# Substitutions in a minibinder against a Kickxellaceae ubiquitin-like domain

A protein surface that mixes lysine and arginine with exposed nonpolar side chains poses a double problem: a binder must pair with flexible, well-hydrated charges while covering the hydrophobic groups between them. The site studied here, on a ubiquitin-like domain-containing protein from Kickxellaceae, was of this kind. All structures and outcomes described are computational predictions, untested by experiment.

Target sequence: MSDTQLNVITVRVIKNFEYRTCKNLILKVDLANTTIAELKDLCRQKIQTEAGFKPYRNVELDTLKIYTQAFGHKTQNLIINLEDEGFLRDELATLEFAGIRNETELSFFNMDAYMAYARDPKMAW

Starting 64-residue minibinder: SMSEAEKERLARYLRELAKKGIPLTGEELAIMRDFLDKGDYKHLIGYAETLVEDREEIQEEANN

Computed backbone of the complex, before any changes:
Amino acid sequence: MSDTQLNVITVRVIKNFEYRTCKNLILKVDLANTTIAELKDLCRQKIQTEAGFKPYRNVELDTLKIYTQAFGHKTQNLIINLEDEGFLRDELATLEFAGIRNETELSFFNMDAYMAYARDPKMAW
Amino acid sequence: SMSEAEKERLARYLRELAKKGIPLTGEELAIMRDFLDKGDYKHLIGYAETLVEDREEIQEEANN
């Protein structure tokens, strides 16, 4: 029995990389039957409707990336994994096929802003 | 080290956050701690300011 009753994931919605402004969206999803595209749409819908997310409604959110699969270690960066791995580029893949499991943490962000942040030498200090 | 002006500005934002009635989350505290530990006081203070602004925006929405 791989799936019990609930699969919970965390989506860290990033408003601003420079100041690391982010807020967690906690979702219960059917990993086997939800695609990456559908997850993005669900996140956008939740951001537009849930209290506390108003400051995040003017951010263009286009990219999901795996932050960590399960708690065991965290990267030095508290909001996003800066390694090249973990981008969820195949929008037709199910969450399960893409490697997402119960308690997986993701980051949801603007790709252009991410690229600017990842190249900024100030990040190293 | 943090200048006296920087300390005072940060303290003002922290007091404003306390007045908003929305507690800092564990992640918000961890981010502030990380900026502080790295000596990045500009971004520590900017982060605190952003949190105040975000809480104000949330409170304005709740005011129907």
């Amino acid at each position: 029995m791989s799936d019990t009753q609930l699969n919970v994931i965390t989506v860290r919605v990033i408003k601003n990389f420079e100041y690391r402004t982010c807020k967690n969206l906690i979702l219960k999803v059917d990993l086997a039957n939800t695609t990456i595209a559908e997850l993005k749409d669900l996140c956008r819908q939740k951001i537009q409707t849930e209290a506390g997310f108003k400051p995040y409604r003017n951010v263009e959110l286009d990219t999901l990336k795996i932050y960590t699969q399960a708690f065991g270690h965290k990267t030095q960066n508290l909001i996003i994994n800066l390694e090249d791995e973990g981008f969820l580029r195949d929008e037709l893949a199910t969450l399960e096929f893409a490697g997402i499991r119960n308690e997986t943490e993701l980051s949801f962000f603007n790709m252009d802003a991410y690229m600017a942040y990842a190249r900024d030498p100030k990040m190293a200090w | 080290s943090m200048s006296e002006a920087e300390k005072e500005r940060l303290a003002r934002y922290l007091r404003e956050l306390a007045k908003k009635g929305i507690p800092l989350t564990g992640e918000e505290l961890a981010i502030m701690r990380d900026f502080l530990d790295k000596g990045d006081y500009k971004h520590l203070i900017g982060y605190a300011e952003t949190l105040v602004e975000d809480r104000e925006e949330i409170q304005e929405e709740a005011n129907n």

The binder initially engaged the target through two helices. Helix 2 met target Arg12, Tyr19, Arg20, Asn24 and Leu78, while helix 3 ran past target Glu18, Thr21 and Lys15 to the region around Pro55. Each mutant was built on the best design so far and compared with it.

## I31T + E57R

The predicted consequence of I31T + E57R was greatly weakened binding. Binder Ile31 had rested against target Arg20 and Leu78, and binder Glu57 against target Lys54 and Pro55. The mutant could not be placed reliably, perhaps because threonine offered less nonpolar surface or because arginine brought positive charge near the target lysine.

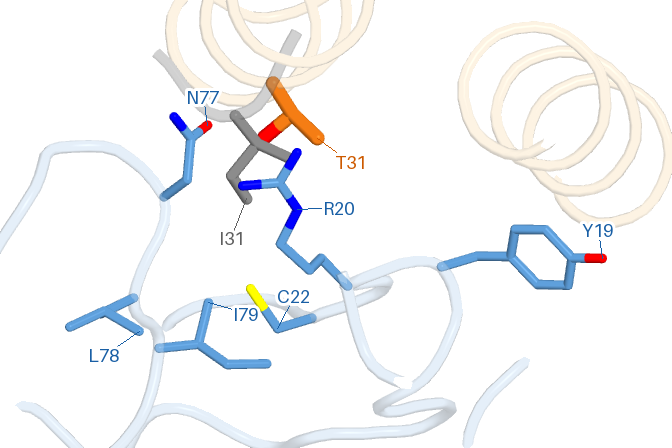
I31T near target Arg20 and Leu78, with the old side chain in gray, the new one in orange and target residues in blue. Here and below, any dashes link polar atoms that lie close in one sampled model; a bond that most other predictions lack is treated as absent in the text.

## K38F + D40E

The binder carrying K38F + D40E fell far short of the starting design in predicted binding. Binder Lys38 had sat near the like charge of target Arg20, whereas Asp40, in a binder loop, had no steady partner. Removing a repulsion might have been expected to help, so these contacts did not explain why no dependable complex emerged.

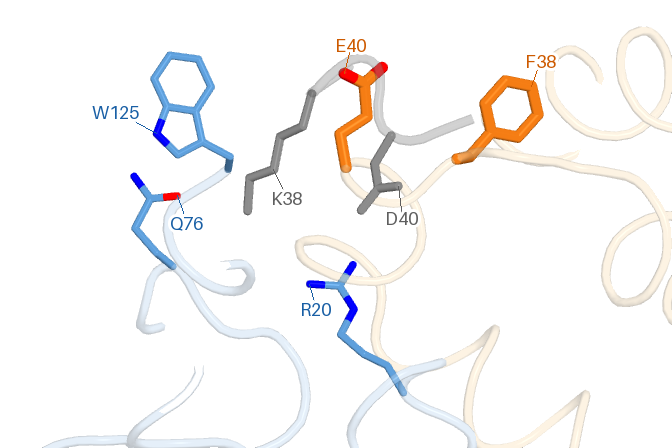
K38F + D40E superposed on the earlier pose, with target Arg20, Gln76 and Trp125.

## D54F + E61Y

D54F + E61Y likely disfavored complex formation by a wide margin. Binder Asp54 and Glu61 had formed salt bridges from helix 3 to target Lys15 and Arg57, respectively. Neutral aromatic rings cannot replace such ion pairs, which may explain why the mutant's position was uncertain.

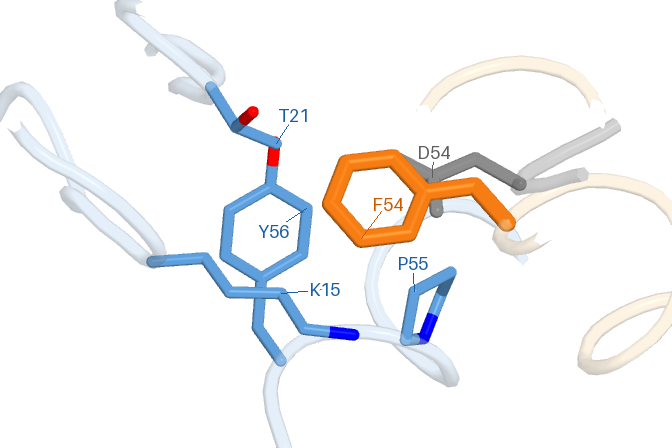
D54F beside target Lys15, Pro55 and Tyr56.

## I31T + D34E

Carrying I31T + D34E, the binder formed a weaker predicted interaction than the starting design. Binder Ile31 and Asp34 had both contacted target Arg20 and Leu78, with the aspartate forming a salt bridge to the arginine. No reliable arrangement replaced this one; either the smaller threonine or the longer acid may have spoiled the fit.

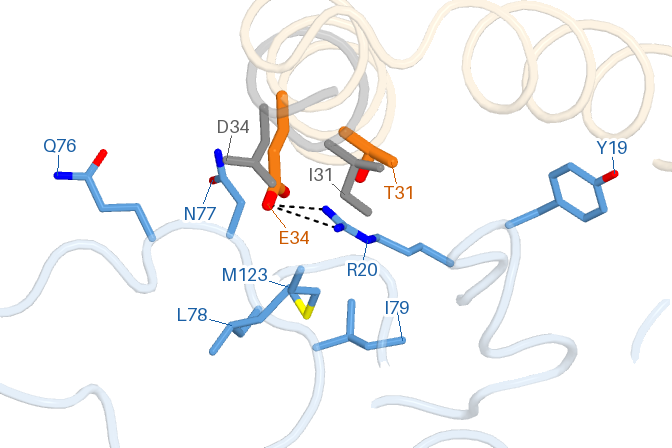
I31T + D34E near target Arg20, Leu78 and Ile79.

## D40M + T50D

With D40M + T50D, predicted binding improved. Binder Thr50 had simply leaned on target Thr21. Aspartate kept that contact and added a salt bridge to target Lys15 and hydrogen bonds to target Asn16 and Thr21. Binder Asp54 also gained packing against target Lys15, although binder His43 lost its hydrogen bond to target Glu18.

Binder position 40 had no steady contact before or after. The new polar network was thus the likelier cause, though neither substitution was tried alone. Both were carried forward.

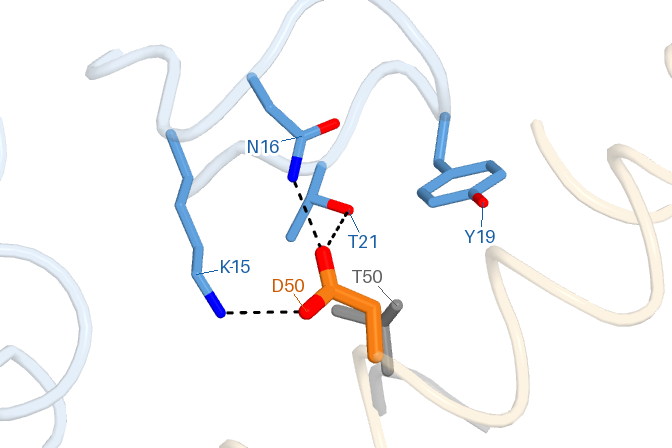
T50D among target Lys15, Asn16, Tyr19 and Thr21.

## E27S + E57D

Relative to the best design so far, E27S + E57D was predicted to disfavor complex formation strongly. Binder Glu27 had formed a salt bridge with target Arg12 and a hydrogen bond with target Asn24, whereas serine only grazed the arginine. Binder Asp57 gained hydrogen bonds to the target backbone from Gly52 to Lys54, but binder Asp54 and Ile58 lost their packing against target Pro55. The losses apparently outweighed the gains.

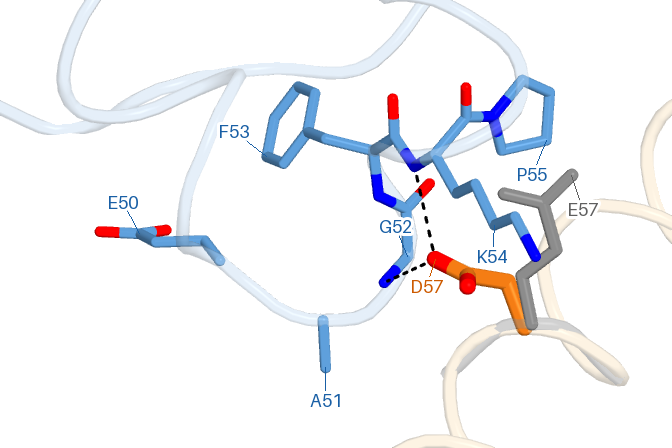
E57D near target Gly52, Phe53, Lys54 and Pro55, with the old binder superposed on the new pose.

## Y47L + I58A

Y47L + I58A greatly weakened predicted binding. Binder Tyr47 had covered target Tyr19 and Thr21, and binder Ile58 had lain against target Gly52 and Pro55. Both replacements removed bulk from helix 3, and lost packing at either site could explain the absence of a well-defined complex.

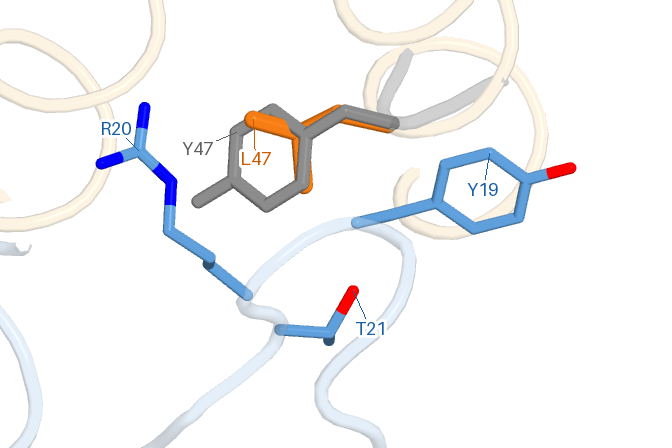
Y47L superposed on the earlier pose, beside target Tyr19, Arg20 and Thr21.

## D34S + K38L

The D34S + K38L mutant markedly underperformed the best design so far in predicted binding and had no trustworthy placement. Leucine removed a positive charge near target Arg20, but serine could not supply the salt bridge that binder Asp34 had made to that arginine, plausibly a poor exchange.

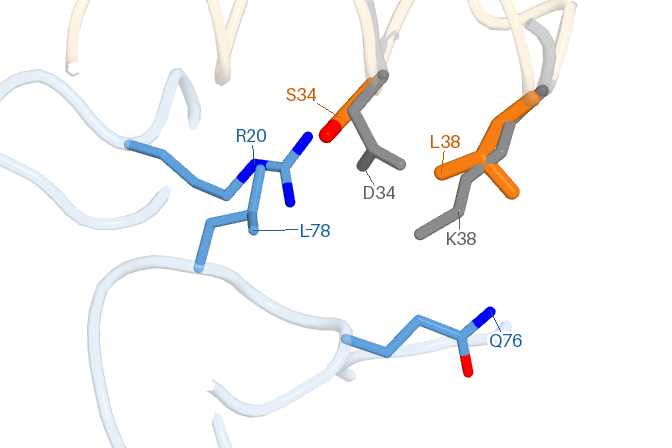
D34S + K38L overlaid on the earlier pose, with target Arg20, Gln76 and Leu78.

## E27S + H43I

E27S + H43I was expected to hinder complex formation severely. Binder Glu27 had engaged target Arg12 and Asn24, and binder His43 had rested on target Glu18; the new contacts could not be assigned. This second setback involving E27S suggested that the glutamate mattered, without isolating it.

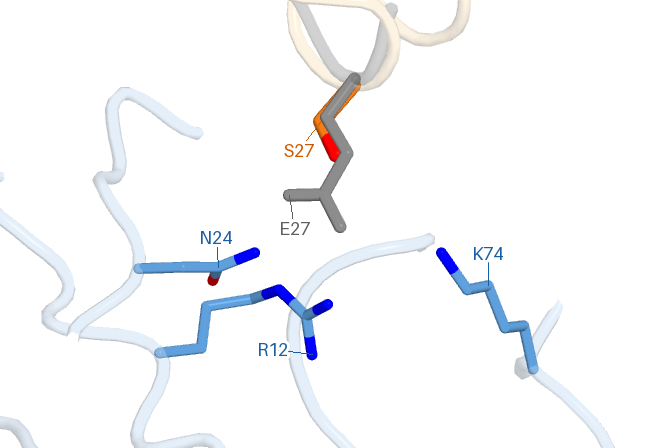
E27S overlaid on the earlier pose, near target Arg12 and Asn24.

## G46Y + E61F

With G46Y + E61F, the modelled interaction was far weaker and its geometry uncertain. Binder Gly46 had only brushed target Tyr19, and a ring there may have caused crowding. Phenylalanine, meanwhile, could not keep the salt bridge between binder Glu61 and target Arg57.

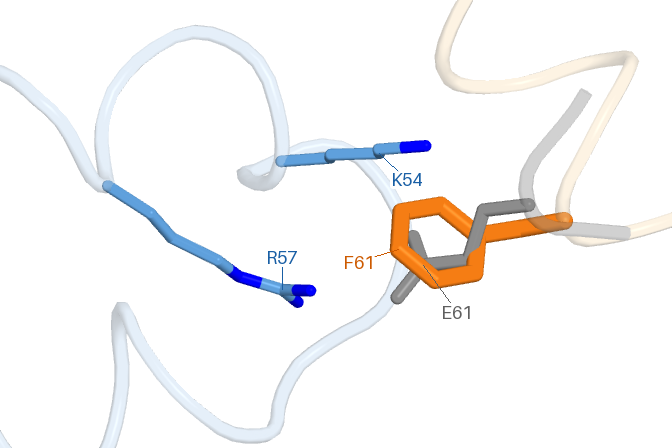
E61F superposed on the earlier pose, beside target Lys54 and Arg57.

## K38Y + G46V

For K38Y + G46V, predicted binding deteriorated sharply, leaving no credible bound arrangement. Binder Lys38, near target Arg20, and binder Gly46, near target Tyr19, had contributed little direct contact. Branched valine may have crowded the site or strained helix 3, but the contacts did not settle the cause.

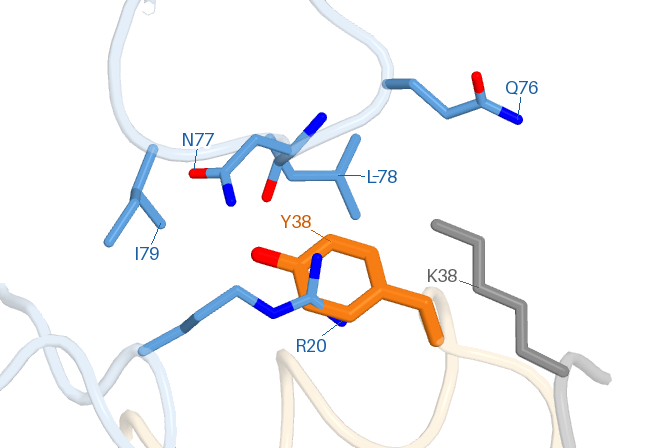
K38Y superposed on the earlier pose, near target Arg20, Gln76 and Leu78.

## Y47L + E57M

Relative to the best design so far, Y47L + E57M was predicted to favor complex formation. Binder Leu47 preserved the tyrosine's contacts with target Tyr19 and Thr21. Binder Glu57 had by now packed only against target Pro55, whereas methionine also reached target Lys54; its flexible nonpolar chain plausibly suited the proline ring and the lysine's hydrocarbon stem. On helix 2, binder Ile31 gained contact with target Ile79.

Both substitutions were carried forward, with neither individually credited. The tolerance of leucine here pointed to I58A as the likelier liability in Y47L + I58A.

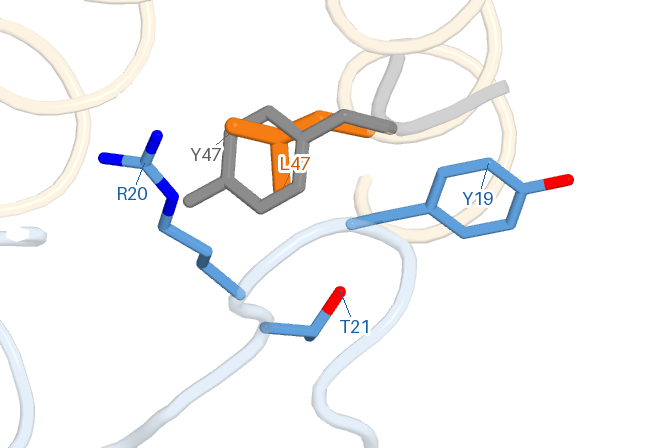
Y47L beside target Tyr19, Arg20 and Thr21.

## E27Y + H43R

The computed consequence of E27Y + H43R was much weaker binding. Binder Tyr27 gave up the glutamate's links to target Arg12 and Asn24 for a hydrogen bond to the target Arg20 backbone and packing against target Cys22, Leu78 and Ile79. Binder Arg43 retained target Glu18 and reached target Met123. However, binder Ile31, Asp34 and Leu47 each lost packing, suggesting that the new contacts came at the expense of the existing fit.

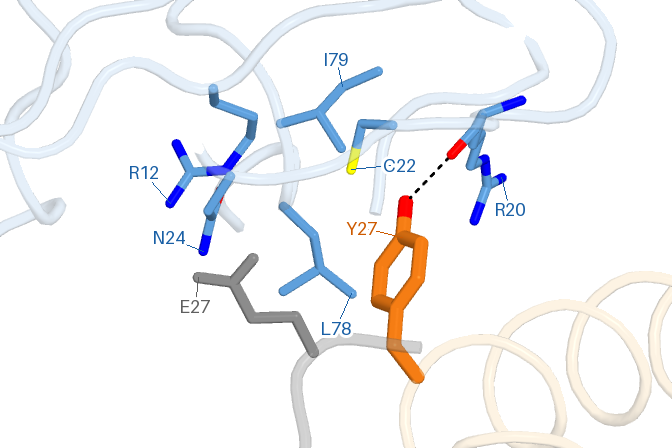
E27Y among target Arg12, Arg20, Cys22, Asn24, Leu78 and Ile79.

## A30S + D54E

The binder bearing A30S + D54E lagged far behind the best design so far in modelled binding. Binder Ser30 lost alanine's faint contact with target Leu78, and binder Asp34 also left that leucine. Binder Glu54 kept the salt bridge to target Lys15 but no longer packed against it. These modest changes did not fully explain so large a decline.

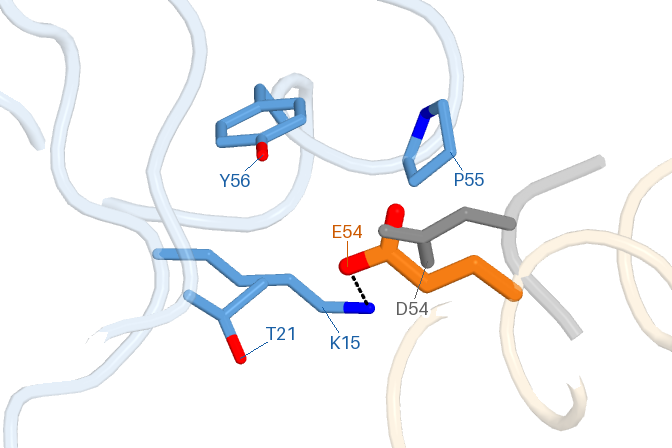
D54E near target Lys15, Pro55 and Tyr56.

## I31T + M57F

I31T + M57F likely disfavored complex formation heavily. Binder Phe57 extended methionine's contacts to target Ala51 and Gly52, but binder Thr31 held only target Arg20, losing target Leu78 and Ile79. Binder Glu27, Asp34 and Leu47 also lost contacts. All three mutants containing I31T had fared worse, consistent with a need for isoleucine's nonpolar reach.

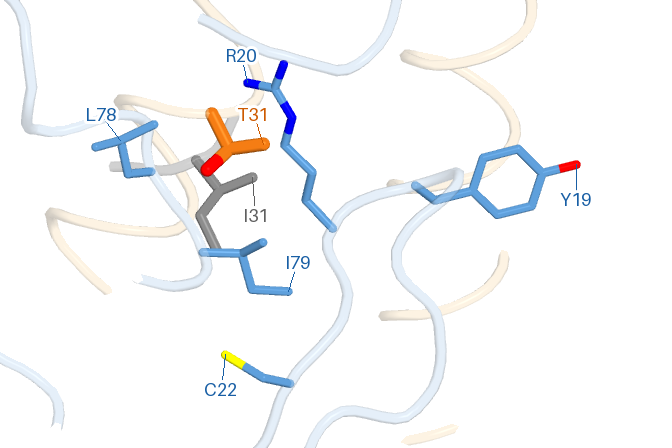
I31T beside target Arg20, Leu78 and Ile79.

## E27D + F35R

Carrying E27D + F35R, the binder made a far weaker predicted interaction and could not be positioned with confidence. The shorter acid may have struggled to reach target Arg12 and Asn24. Binder Phe35 had lain against target Tyr19 and Arg20, where arginine would replace aromatic packing with a potentially repulsive charge.

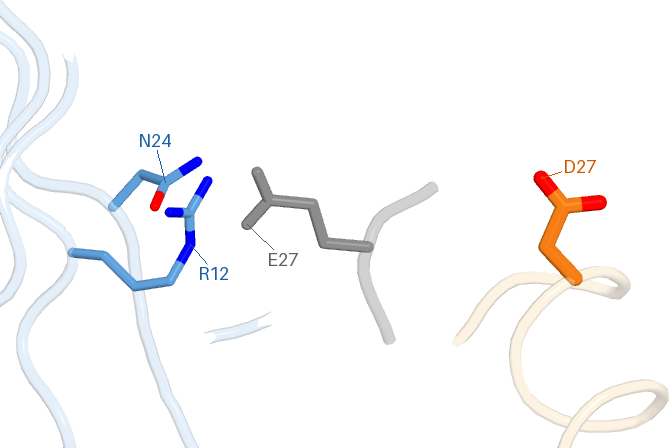
E27D overlaid on the earlier pose, with target Arg12 and Asn24.

## I31W + G46F

With I31W + G46F, computed binding deteriorated steeply. Binder Ile31 had fitted against target Arg20, Leu78 and Ile79, and binder Gly46 lay close to target Tyr19. No reliable complex emerged, possibly because one or both rings exceeded the available space.

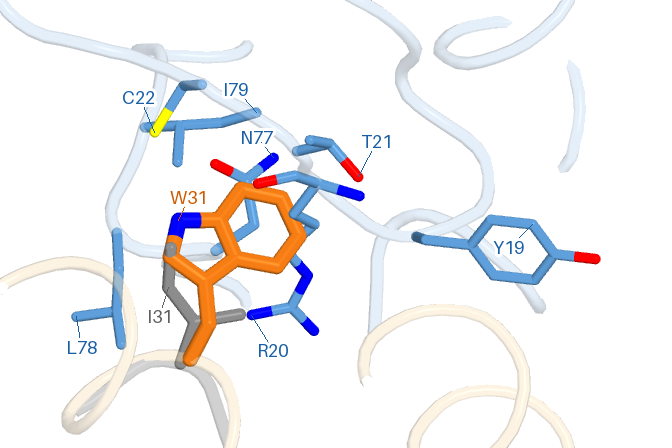
I31W superposed on the earlier pose, among target Arg20, Leu78 and Ile79.

## D50E + I58M

Against the best design so far, D50E + I58M appeared in the predictions to disfavor complex formation greatly. Binder Glu50 kept the network with target Lys15, Asn16 and Thr21, and binder Met58 still covered target Gly52 and Pro55. Elsewhere, binder Glu27 lost its salt bridge to target Arg12, and binder Ile31 and Leu47 lost packing. The longer side chains may have preserved local contacts by shifting the binder.

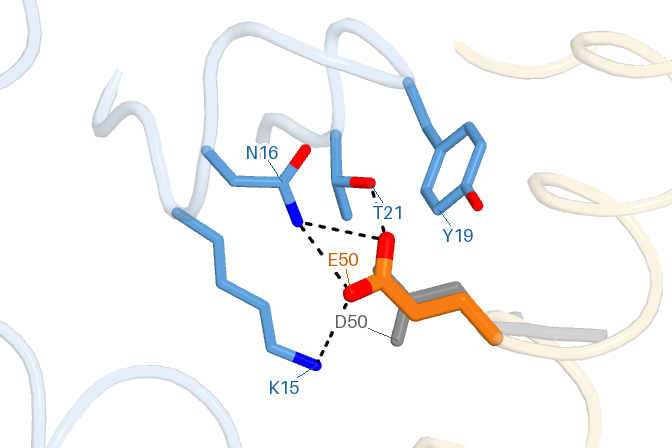
D50E among target Lys15, Asn16 and Thr21.

## D40M + Y47L + T50D + E57M

The best design overall combined D40M + T50D with Y47L + E57M. Its predicted binding was far better than that of the starting design, and its interface was modelled with confidence. In this complex, binder Met40 rested against target Trp125.

Final sequence: SMSEAEKERLARYLRELAKKGIPLTGEELAIMRDFLDKGMYKHLIGLAEDLVEDREMIQEEANN

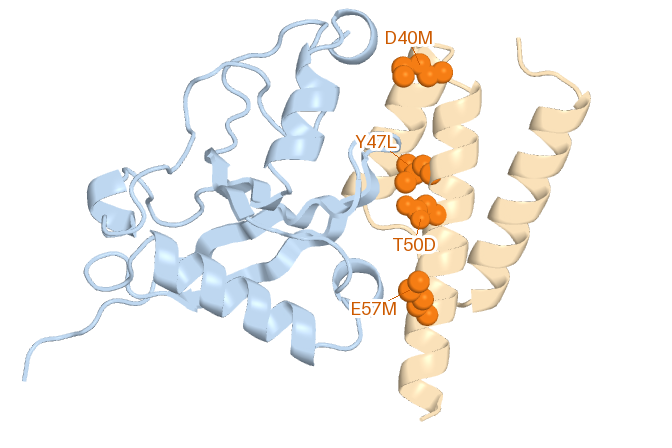
The whole final complex, with the target in pale blue, the binder in pale orange and side chains that differ from the start as orange spheres.

## What the target asked of a binder

The predictions favored acids facing the target's basic residues: binder Glu27, Asp34 and Glu61 opposite target Arg12, Arg20 and Arg57, respectively, and binder Asp50 and Asp54 around target Lys15. Between these, they favored nonpolar packing, with binder Ile31 against target Leu78 and Ile79, binder Phe35 and Leu47 around target Tyr19, and binder Met57 and Ile58 over target Pro55.

They disfavored mutants that removed those acids or changed their length, replaced binder Ile31 with a smaller or much larger residue, or enlarged binder Gly46. Replacing binder Lys38 or His43 never accompanied an improvement. Because substitutions came in pairs, these preferences remained inferences, but new local contacts were repeatedly a poor trade when established contacts were lost across the rest of the interface.